Mutating a minibinder against bacterial FabZ

The target was bacterial 3-hydroxyacyl-[acyl-carrier-protein] dehydratase FabZ.

Target sequence: MNVTEIMQYLPHRYPFLLIDRVLDIDLEGQKITAMKNVTFNEPFFQGHFPGHPIMPGVMIVEAMAQVGGVLGLKLLQHEGHSTDNCLIYFMTVDKTKFRVPVVPGDTLTFKIHMTRRKGAICQLEAQAFVDDEMVCESQLKAMIKVNGDA

Starting binder: GWLEGFYRIARVEMPDGSTASVYVRPTSAEVEDVDNASPEQIRAYAKRNGGPPPLELRVAGEGLDKSDEWSEAEQRAFLDRLTDAVRRFLNQ

The predicted pose of the binder on its target:
Amino acid sequence: MNVTEIMQYLPHRYPFLLIDRVLDIDLEGQKITAMKNVTFNEPFFQGHFPGHPIMPGVMIVEAMAQVGGVLGLKLLQHEGHSTDNCLIYFMTVDKTKFRVPVVPGDTLTFKIHMTRRKGAICQLEAQAFVDDEMVCESQLKAMIKVNGDA
Amino acid sequence: GWLEGFYRIARVEMPDGSTASVYVRPTSAEVEDVDNASPEQIRAYAKRNGGPPPLELRVAGEGLDKSDEWSEAEQRAFLDRLTDAVRRFLNQ
Repeated sequence: MNVTEIMQYLPHRYPFLLIDRVLDIDLEGQKITAMKNVTFNEPFFQGHFPGHPIMPGVMIVEAMAQVGGVLGLKLLQHEGHSTDNCLIYFMTVDKTKFRVPVVPGDTLTFKIHMTRRKGAICQLEAQAFVDDEMVCESQLKAMIKVNGDA
Repeated sequence: GWLEGFYRIARVEMPDGSTASVYVRPTSAEVEDVDNASPEQIRAYAKRNGGPPPLELRVAGEGLDKSDEWSEAEQRAFLDRLTDAVRRFLNQ
């Protein structure tokens, strides 16, 4: 799934869309793998930090949330729901750990697993990797409003 | 951090009677001054274009850590209140 295809699911556009590709979607396992190239010309490197460019941790978490959004919508679509006009409310971000600084030249691989789904509430385990080393992990919780509920 | 660049547009009652805040942010550069897009700019866009820009939605409140304990009926009622709050904001 390239960025043009991702834009059919996510409303995010330049400069808010942080996902370059979706690499794999396992609907049965409720898992998704996606990626982002980290380049020095990204806006969040302005002043973060002079002479020491590090991707802000909150931007990594936001990217993982976007990957989780794609998974949630793909699961709803697979279940026969229209994803048009669906609303996703992110509620909590818990147990976030930043293990390794992410720098220009890195490629982030995101792995998101929807571990629990009860009613409209979805719980996501989120991990980010550079060269198979975990650089970030978090737990996300969201509610999804399905359009045209029957 | 996590709410940086978001605007609080409403407070909504949770199942335990406590309050959650609803936040919005445009997700496209089509809204003027995307770094500081205000509620007024979002509403102006909606009037100009016959609908809101694409929005990112977040909810914050201390009682959200207990959302695992909510019944499905409580979840649906809360979700309806969230959605109504967003719709009311856009119609102002």

All structures here were modelled, so every effect on binding is a prediction rather than a measurement.

The first variant, R58I/E72D/L82I, was predicted to bind worse than the starting binder. On the binder's third strand, R58 had only grazed target E62 and F90, whereas isoleucine packed against F90. In its second helix, the shorter D72 nearly lost contact with target G119, while I82 still rested on target Y89. Binder L57 also let go of target L87, and binder T83 lost its backbone hydrogen bond to Y89. These losses may have outweighed several new polar contacts elsewhere, and the parent sequence stayed unchanged.

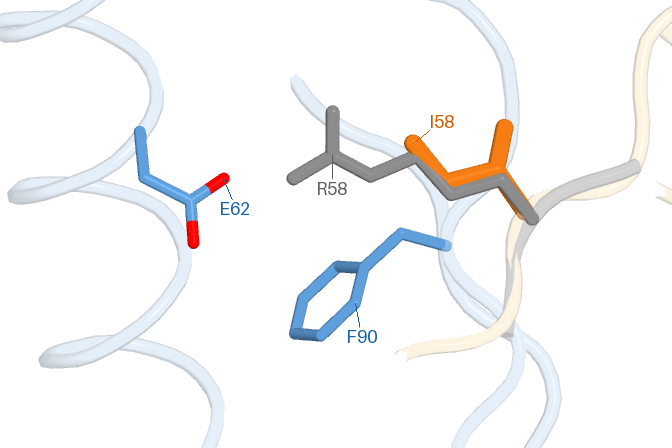
R58I beside target E62 and F90, with the old side chain in gray, the new one in orange and target residues in blue. Only one of the repeated predictions is pictured each time, with dashes for its possible hydrogen bonds; the text counts only contacts that most of the models share.

L55K/R58P/L79E was predicted to bind far worse and was discarded. Binder L55 and R58 had made little contact, but L79, in the second helix, had packed against target Y89, M143 and K145. The model could not place this variant reliably, so its contacts are unknown. A charge on that largely hydrophobic patch and a proline within a strand are both plausible causes.

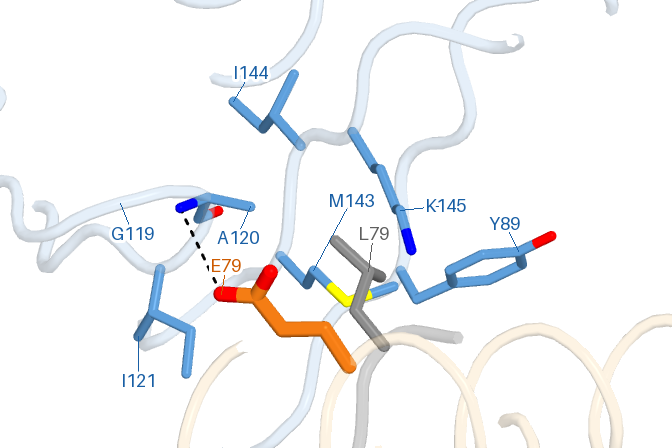
L79E with target Y89, G119, A120, I121, M143, I144 and K145.

A29S left predicted binding essentially unchanged. This binder loop residue already shared a backbone hydrogen bond with target Y14, and the serine hydroxyl added a bond to the Y14 backbone. Such a bond may gain little if it merely replaces one to water. The mutation was not kept.

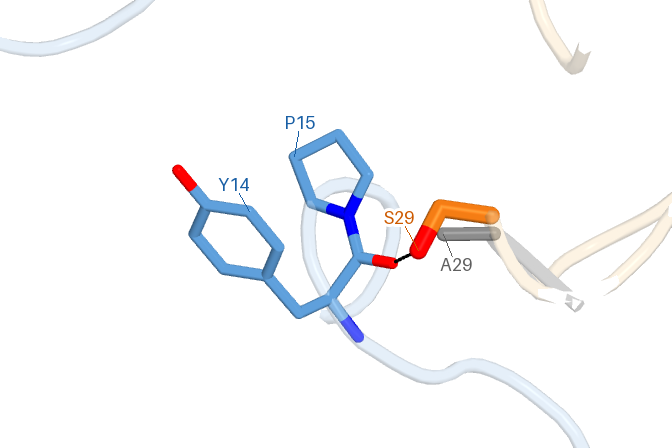
A29S next to target Y14 and P15.

V34D also made no appreciable difference to predicted binding and was set aside. The binder's loop valine had packed on target F16, while aspartate found no stable partner. That contact seemed dispensable, although a new salt bridge between binder D68 and target R116 could have masked its loss.

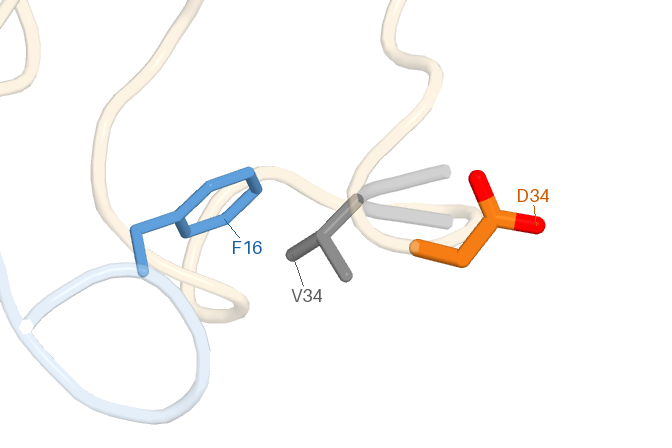
V34D near target F16.

P26V/V34P was predicted to bind better and became the parent sequence. Binder position 26 only brushed target F16 with either residue, and P34 packed on F16 as valine had. The new contact lay nearby, between binder A29 and target Y14. Moving a proline changes where a loop is stiff, so the pair may have settled this loop into a better shape, but neither mutation was tested alone.

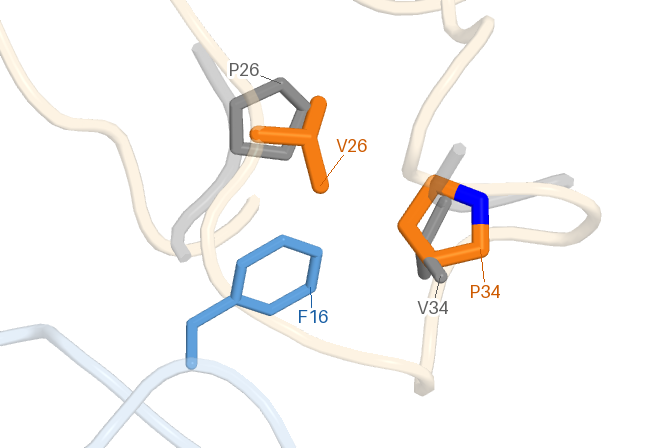
V34P and P26V with target F16.

With L57G/Q75E/D80Q, the binder was predicted to bind far worse, and the parent sequence stood. Glycine at strand position 57 kept backbone pairing with the target but had no side chain to cover target L87 and Y89. In the helix, E75 still hydrogen bonded to the target backbone around A120 but lost the glutamine's packing on target M143. Q80 gave up the salt bridge to target K145, and binder T83 lost its hydrogen bonds to Y89. Backbone pairing apparently could not make up for so much lost contact.

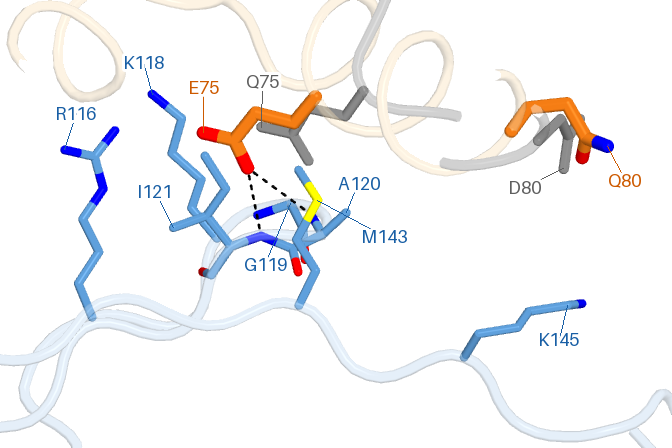
Q75E and D80Q with target R116, K118, G119, A120, I121, M143 and K145.

L57I/D68A/E72K was predicted to bind far worse than the parent sequence and was dropped. Binder I57 still touched target Y89 but lost both the packing on L87 and the backbone bond to F90. In the loop before the second helix, A68 could not replace the aspartate's salt bridges to target R116 and K141, and neighboring S67 lost its bond to K141. Binder K72 left target G119. Removing an acid and turning another into a base probably suited this positively charged region poorly.

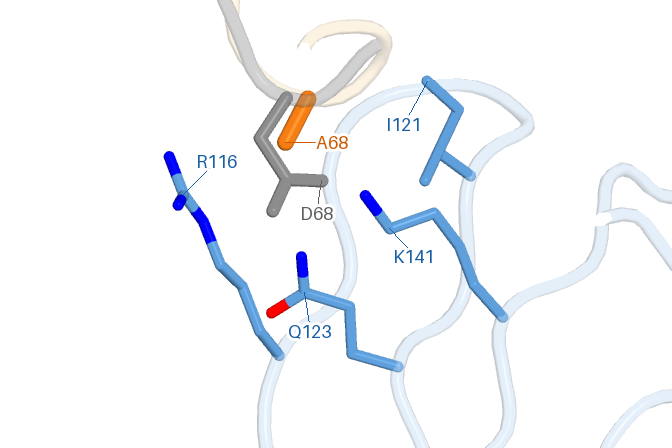
D68A with target R116, I121, Q123 and K141.

Next came L55Y, which was predicted to bind better. Leucine, in the loop just before the binder's third strand, had hardly reached target P11, whereas the larger tyrosine packed on target L87. Binder E56 gained packing on target H12, while binder P54 lost it on P11. Covering the hydrophobic L87 plausibly explained the gain, and Y55 joined the parent sequence.

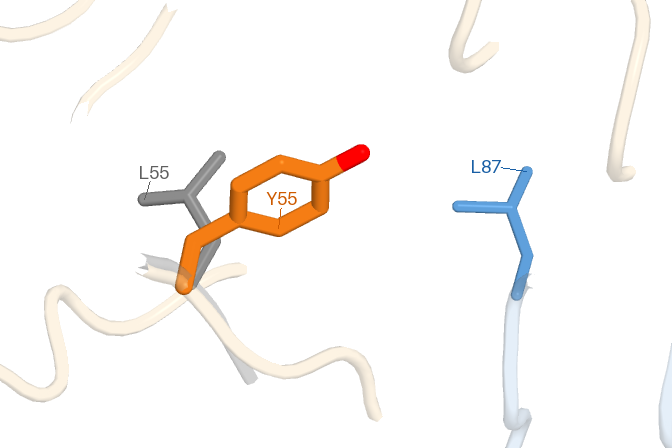
L55Y beside target L87.

S28Q was predicted to bind worse and was not carried forward. Both serine and glutamine packed on target R13 from this binder loop, and binder R25 and P54 even gained contacts with target F16 and P11, respectively. The contacts did not account for the decline.

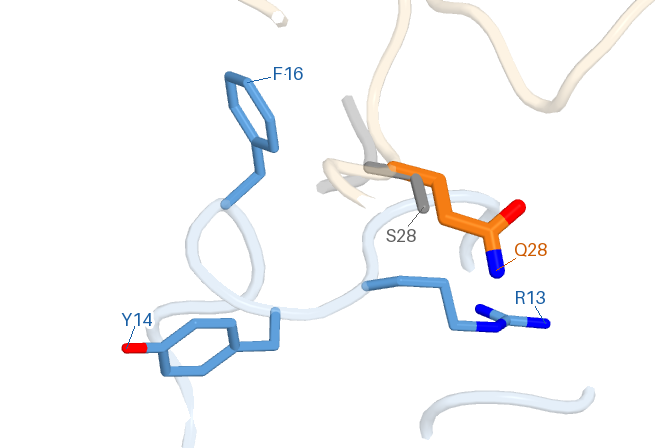
S28Q with target R13, Y14 and F16.

For V26P/E56D, the prediction was worse binding, so the parent sequence was retained. The restored proline still only skimmed target F16, but binder T27 came off F16 and binder A29 off Y14. On the strand, D56 kept the glutamate's hydrogen bond and packing with target H12 and stayed close to the like charge of target E62. Losing the Y14 packing that had arrived with P26V/V34P hinted at a loop effect, though the shorter acid could also have contributed.

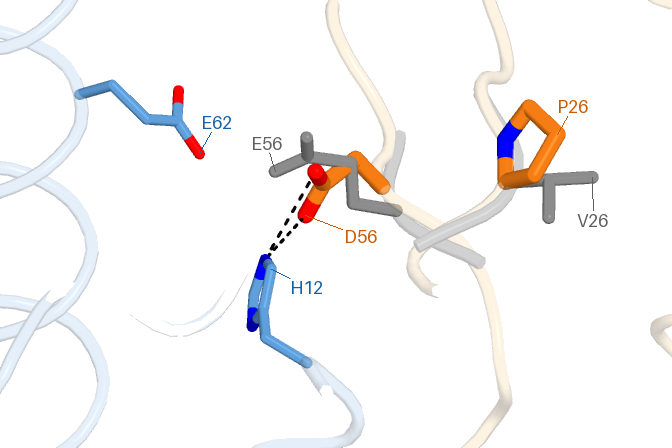
E56D and V26P with target H12 and E62.

L64N/D68E/L79V was predicted to bind worse and was rejected. The polar N64 abandoned target M91, on which the binder's loop leucine had packed. Binder E68 formed salt bridges with target R116 and K141 but lost the aspartate's hydrogen bond to Q123. The smaller V79 held target M143 and K145 without reaching Y89, and binder Y55 and Q75 came off target L87 and M143, respectively. With the charge pairing preserved, lost hydrophobic packing was the likelier cause.

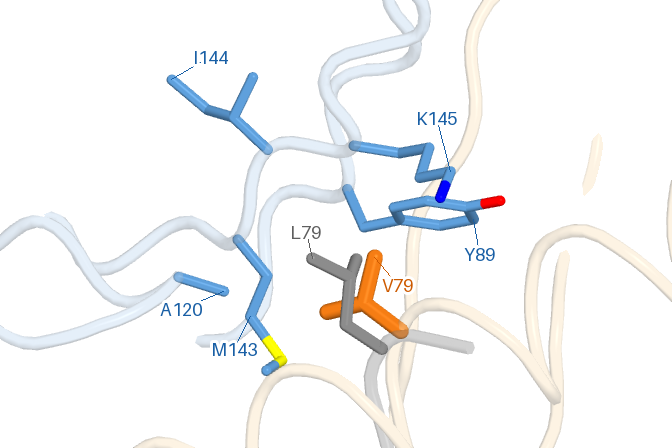
L79V with target Y89, A120, M143, I144 and K145.

A29S/P53S/Y55L was predicted to bind better and became the new parent sequence. Binder S29 traded packing on target Y14 for a hydrogen bond to its backbone. Loop residue P53 had lacked a steady partner, but serine packed on target N85 and bonded to target D149 through both backbone and side chain. Returning to L55 gave up the tyrosine's contact with target L87, which binder P52 now covered. Since A29S had been neutral earlier and L55Y helpful, P53S was a reasonable candidate for the gain, though it was never isolated.

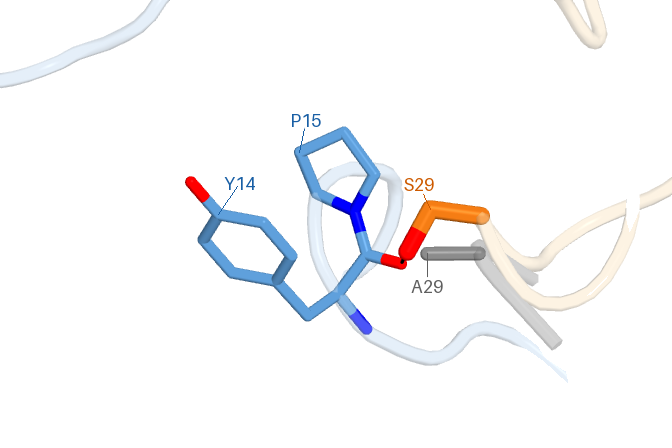
A29S alongside target Y14 and P15.

The single mutation E56H was predicted to bind far worse and was not adopted. Histidine still packed on target H12, but its hydrogen bond went to target E62 instead of H12. Binder P52 and the backbone of S53 also lost their contacts with target D149, and binder W2 came off E62. An acid near E62 might look like a liability, yet the glutamate's bond to H12 apparently mattered more, perhaps by positioning the preceding loop.

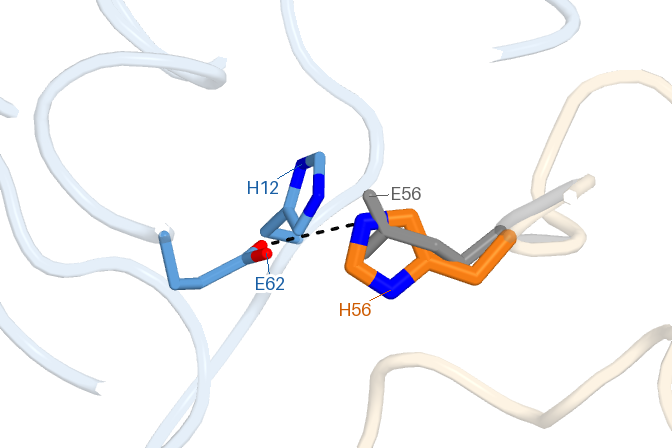
E56H with target H12 and E62.

R25I/P52I/P54A was predicted to bind far worse, leaving the parent sequence in place. On the binder's second strand, R25 had packed on target F16 and formed a salt bridge with target E62, and isoleucine did neither. Binder I52 kept the contacts with target L87 and D149, and position 54 stayed marginal against target P11. Between them, S53 lost its packing on target N85 and its backbone bond to D149. Both the missing arginine and a looser loop without those prolines could have contributed.

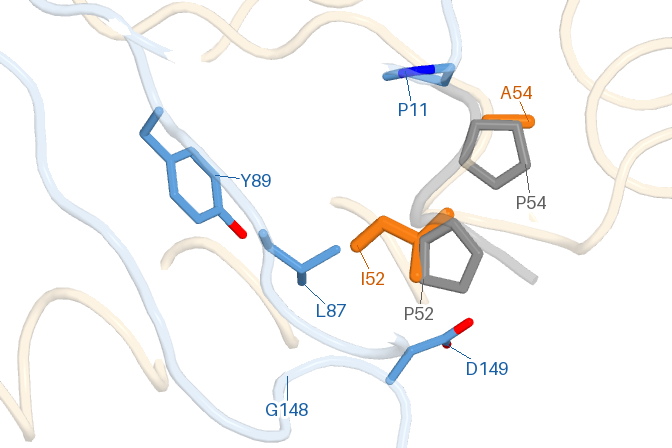
P52I and P54A with target P11, L87, Y89, G148 and D149.

W2Y/L79R/D80H was predicted to bind worse and was passed over. Binder W2 had spanned target V61, E62, F90 and V93, while the smaller tyrosine reached only V93. Binder R79 gained a salt bridge to target D149 but lost Y89 and I144, and binder P52 and S53 lost their hold on D149. H80 gave up the salt bridge to target K145. The new ion pair seemingly did not repay these losses.

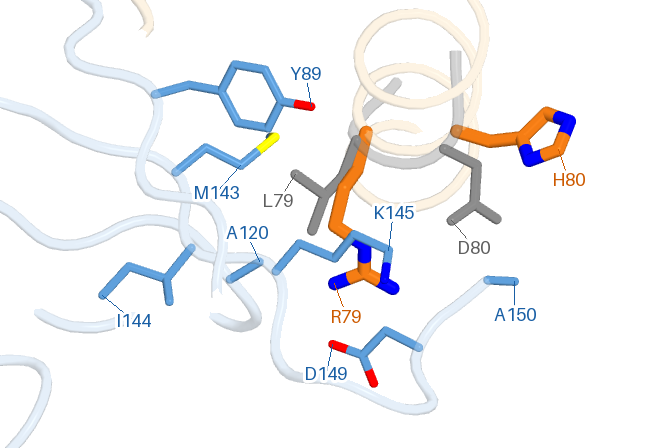
L79R and D80H with target Y89, A120, M143, I144, K145, D149 and A150.

L64Q/L82Y was predicted to bind far worse and was discarded. The binder's leucines had packed on target M91 and Y89, respectively, and the variant gave no trustworthy complex to inspect. Glutamine may have been too polar for M91, as asparagine may have been earlier, or tyrosine too bulky beside Y89.

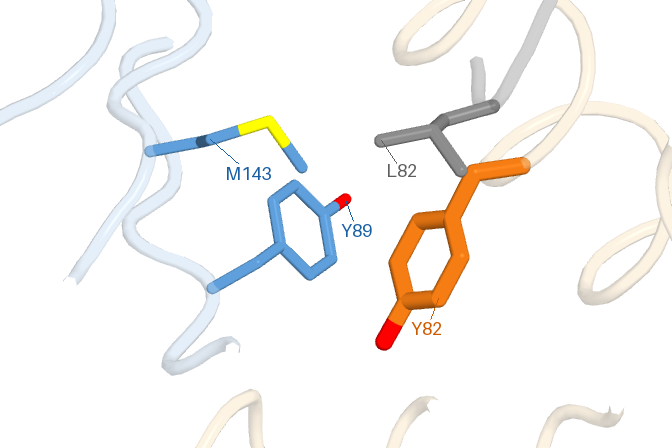
L82Y with target Y89 and M143.

The best design was therefore the parent sequence left by A29S/P53S/Y55L. It differed from the start by P26V/A29S/V34P/P53S and was predicted to bind far better, with a confidently modelled interface.

Final binder: GWLEGFYRIARVEMPDGSTASVYVRVTSSEVEDPDNASPEQIRAYAKRNGGPSPLELRVAGEGLDKSDEWSEAEQRAFLDRLTDAVRRFLNQ

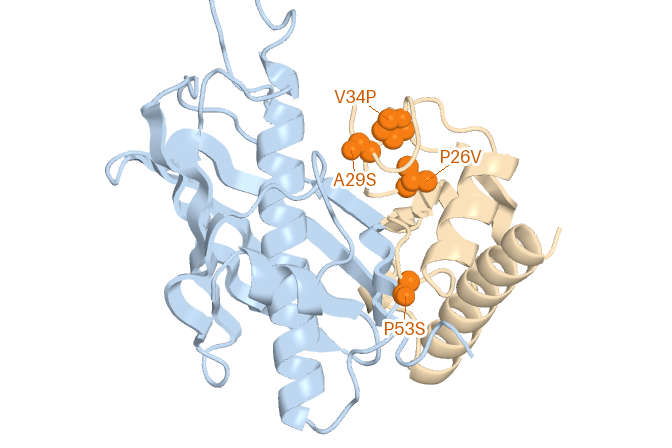
The whole final complex, with the target in pale blue, the binder in pale orange and side chains that differ from the start as orange spheres.

Overall, the predictions favored a binder strand paired with the backbone of target F90 through L57 and V59, surrounded by hydrophobic packing. That meant binder leucines at 57, 79 and 82 around target Y89, L64 on target M91, and a large aromatic at binder position 2 over target V61, F90 and V93. Covering target L87, by binder Y55 or P52, also accompanied gains.

Among polar contacts, the predictions favored binder E56 on target H12, R25 on target E62, an acid at 68 facing target R116 and K141, D80 on target K145, and Q75 by the backbone of target A120. The preferred binder loops had V26 with P34, serine rather than glutamine at 28, and S53 against target D149, while positions 29 and 34 tolerated polar substitutions.

The clearest things to avoid were E56H and S28Q, each predicted to weaken binding on its own. Shrinking the interface leucines, making them polar or removing the salt bridges also went with worse predictions, but those mutations came in groups, so their individual costs remained uncertain.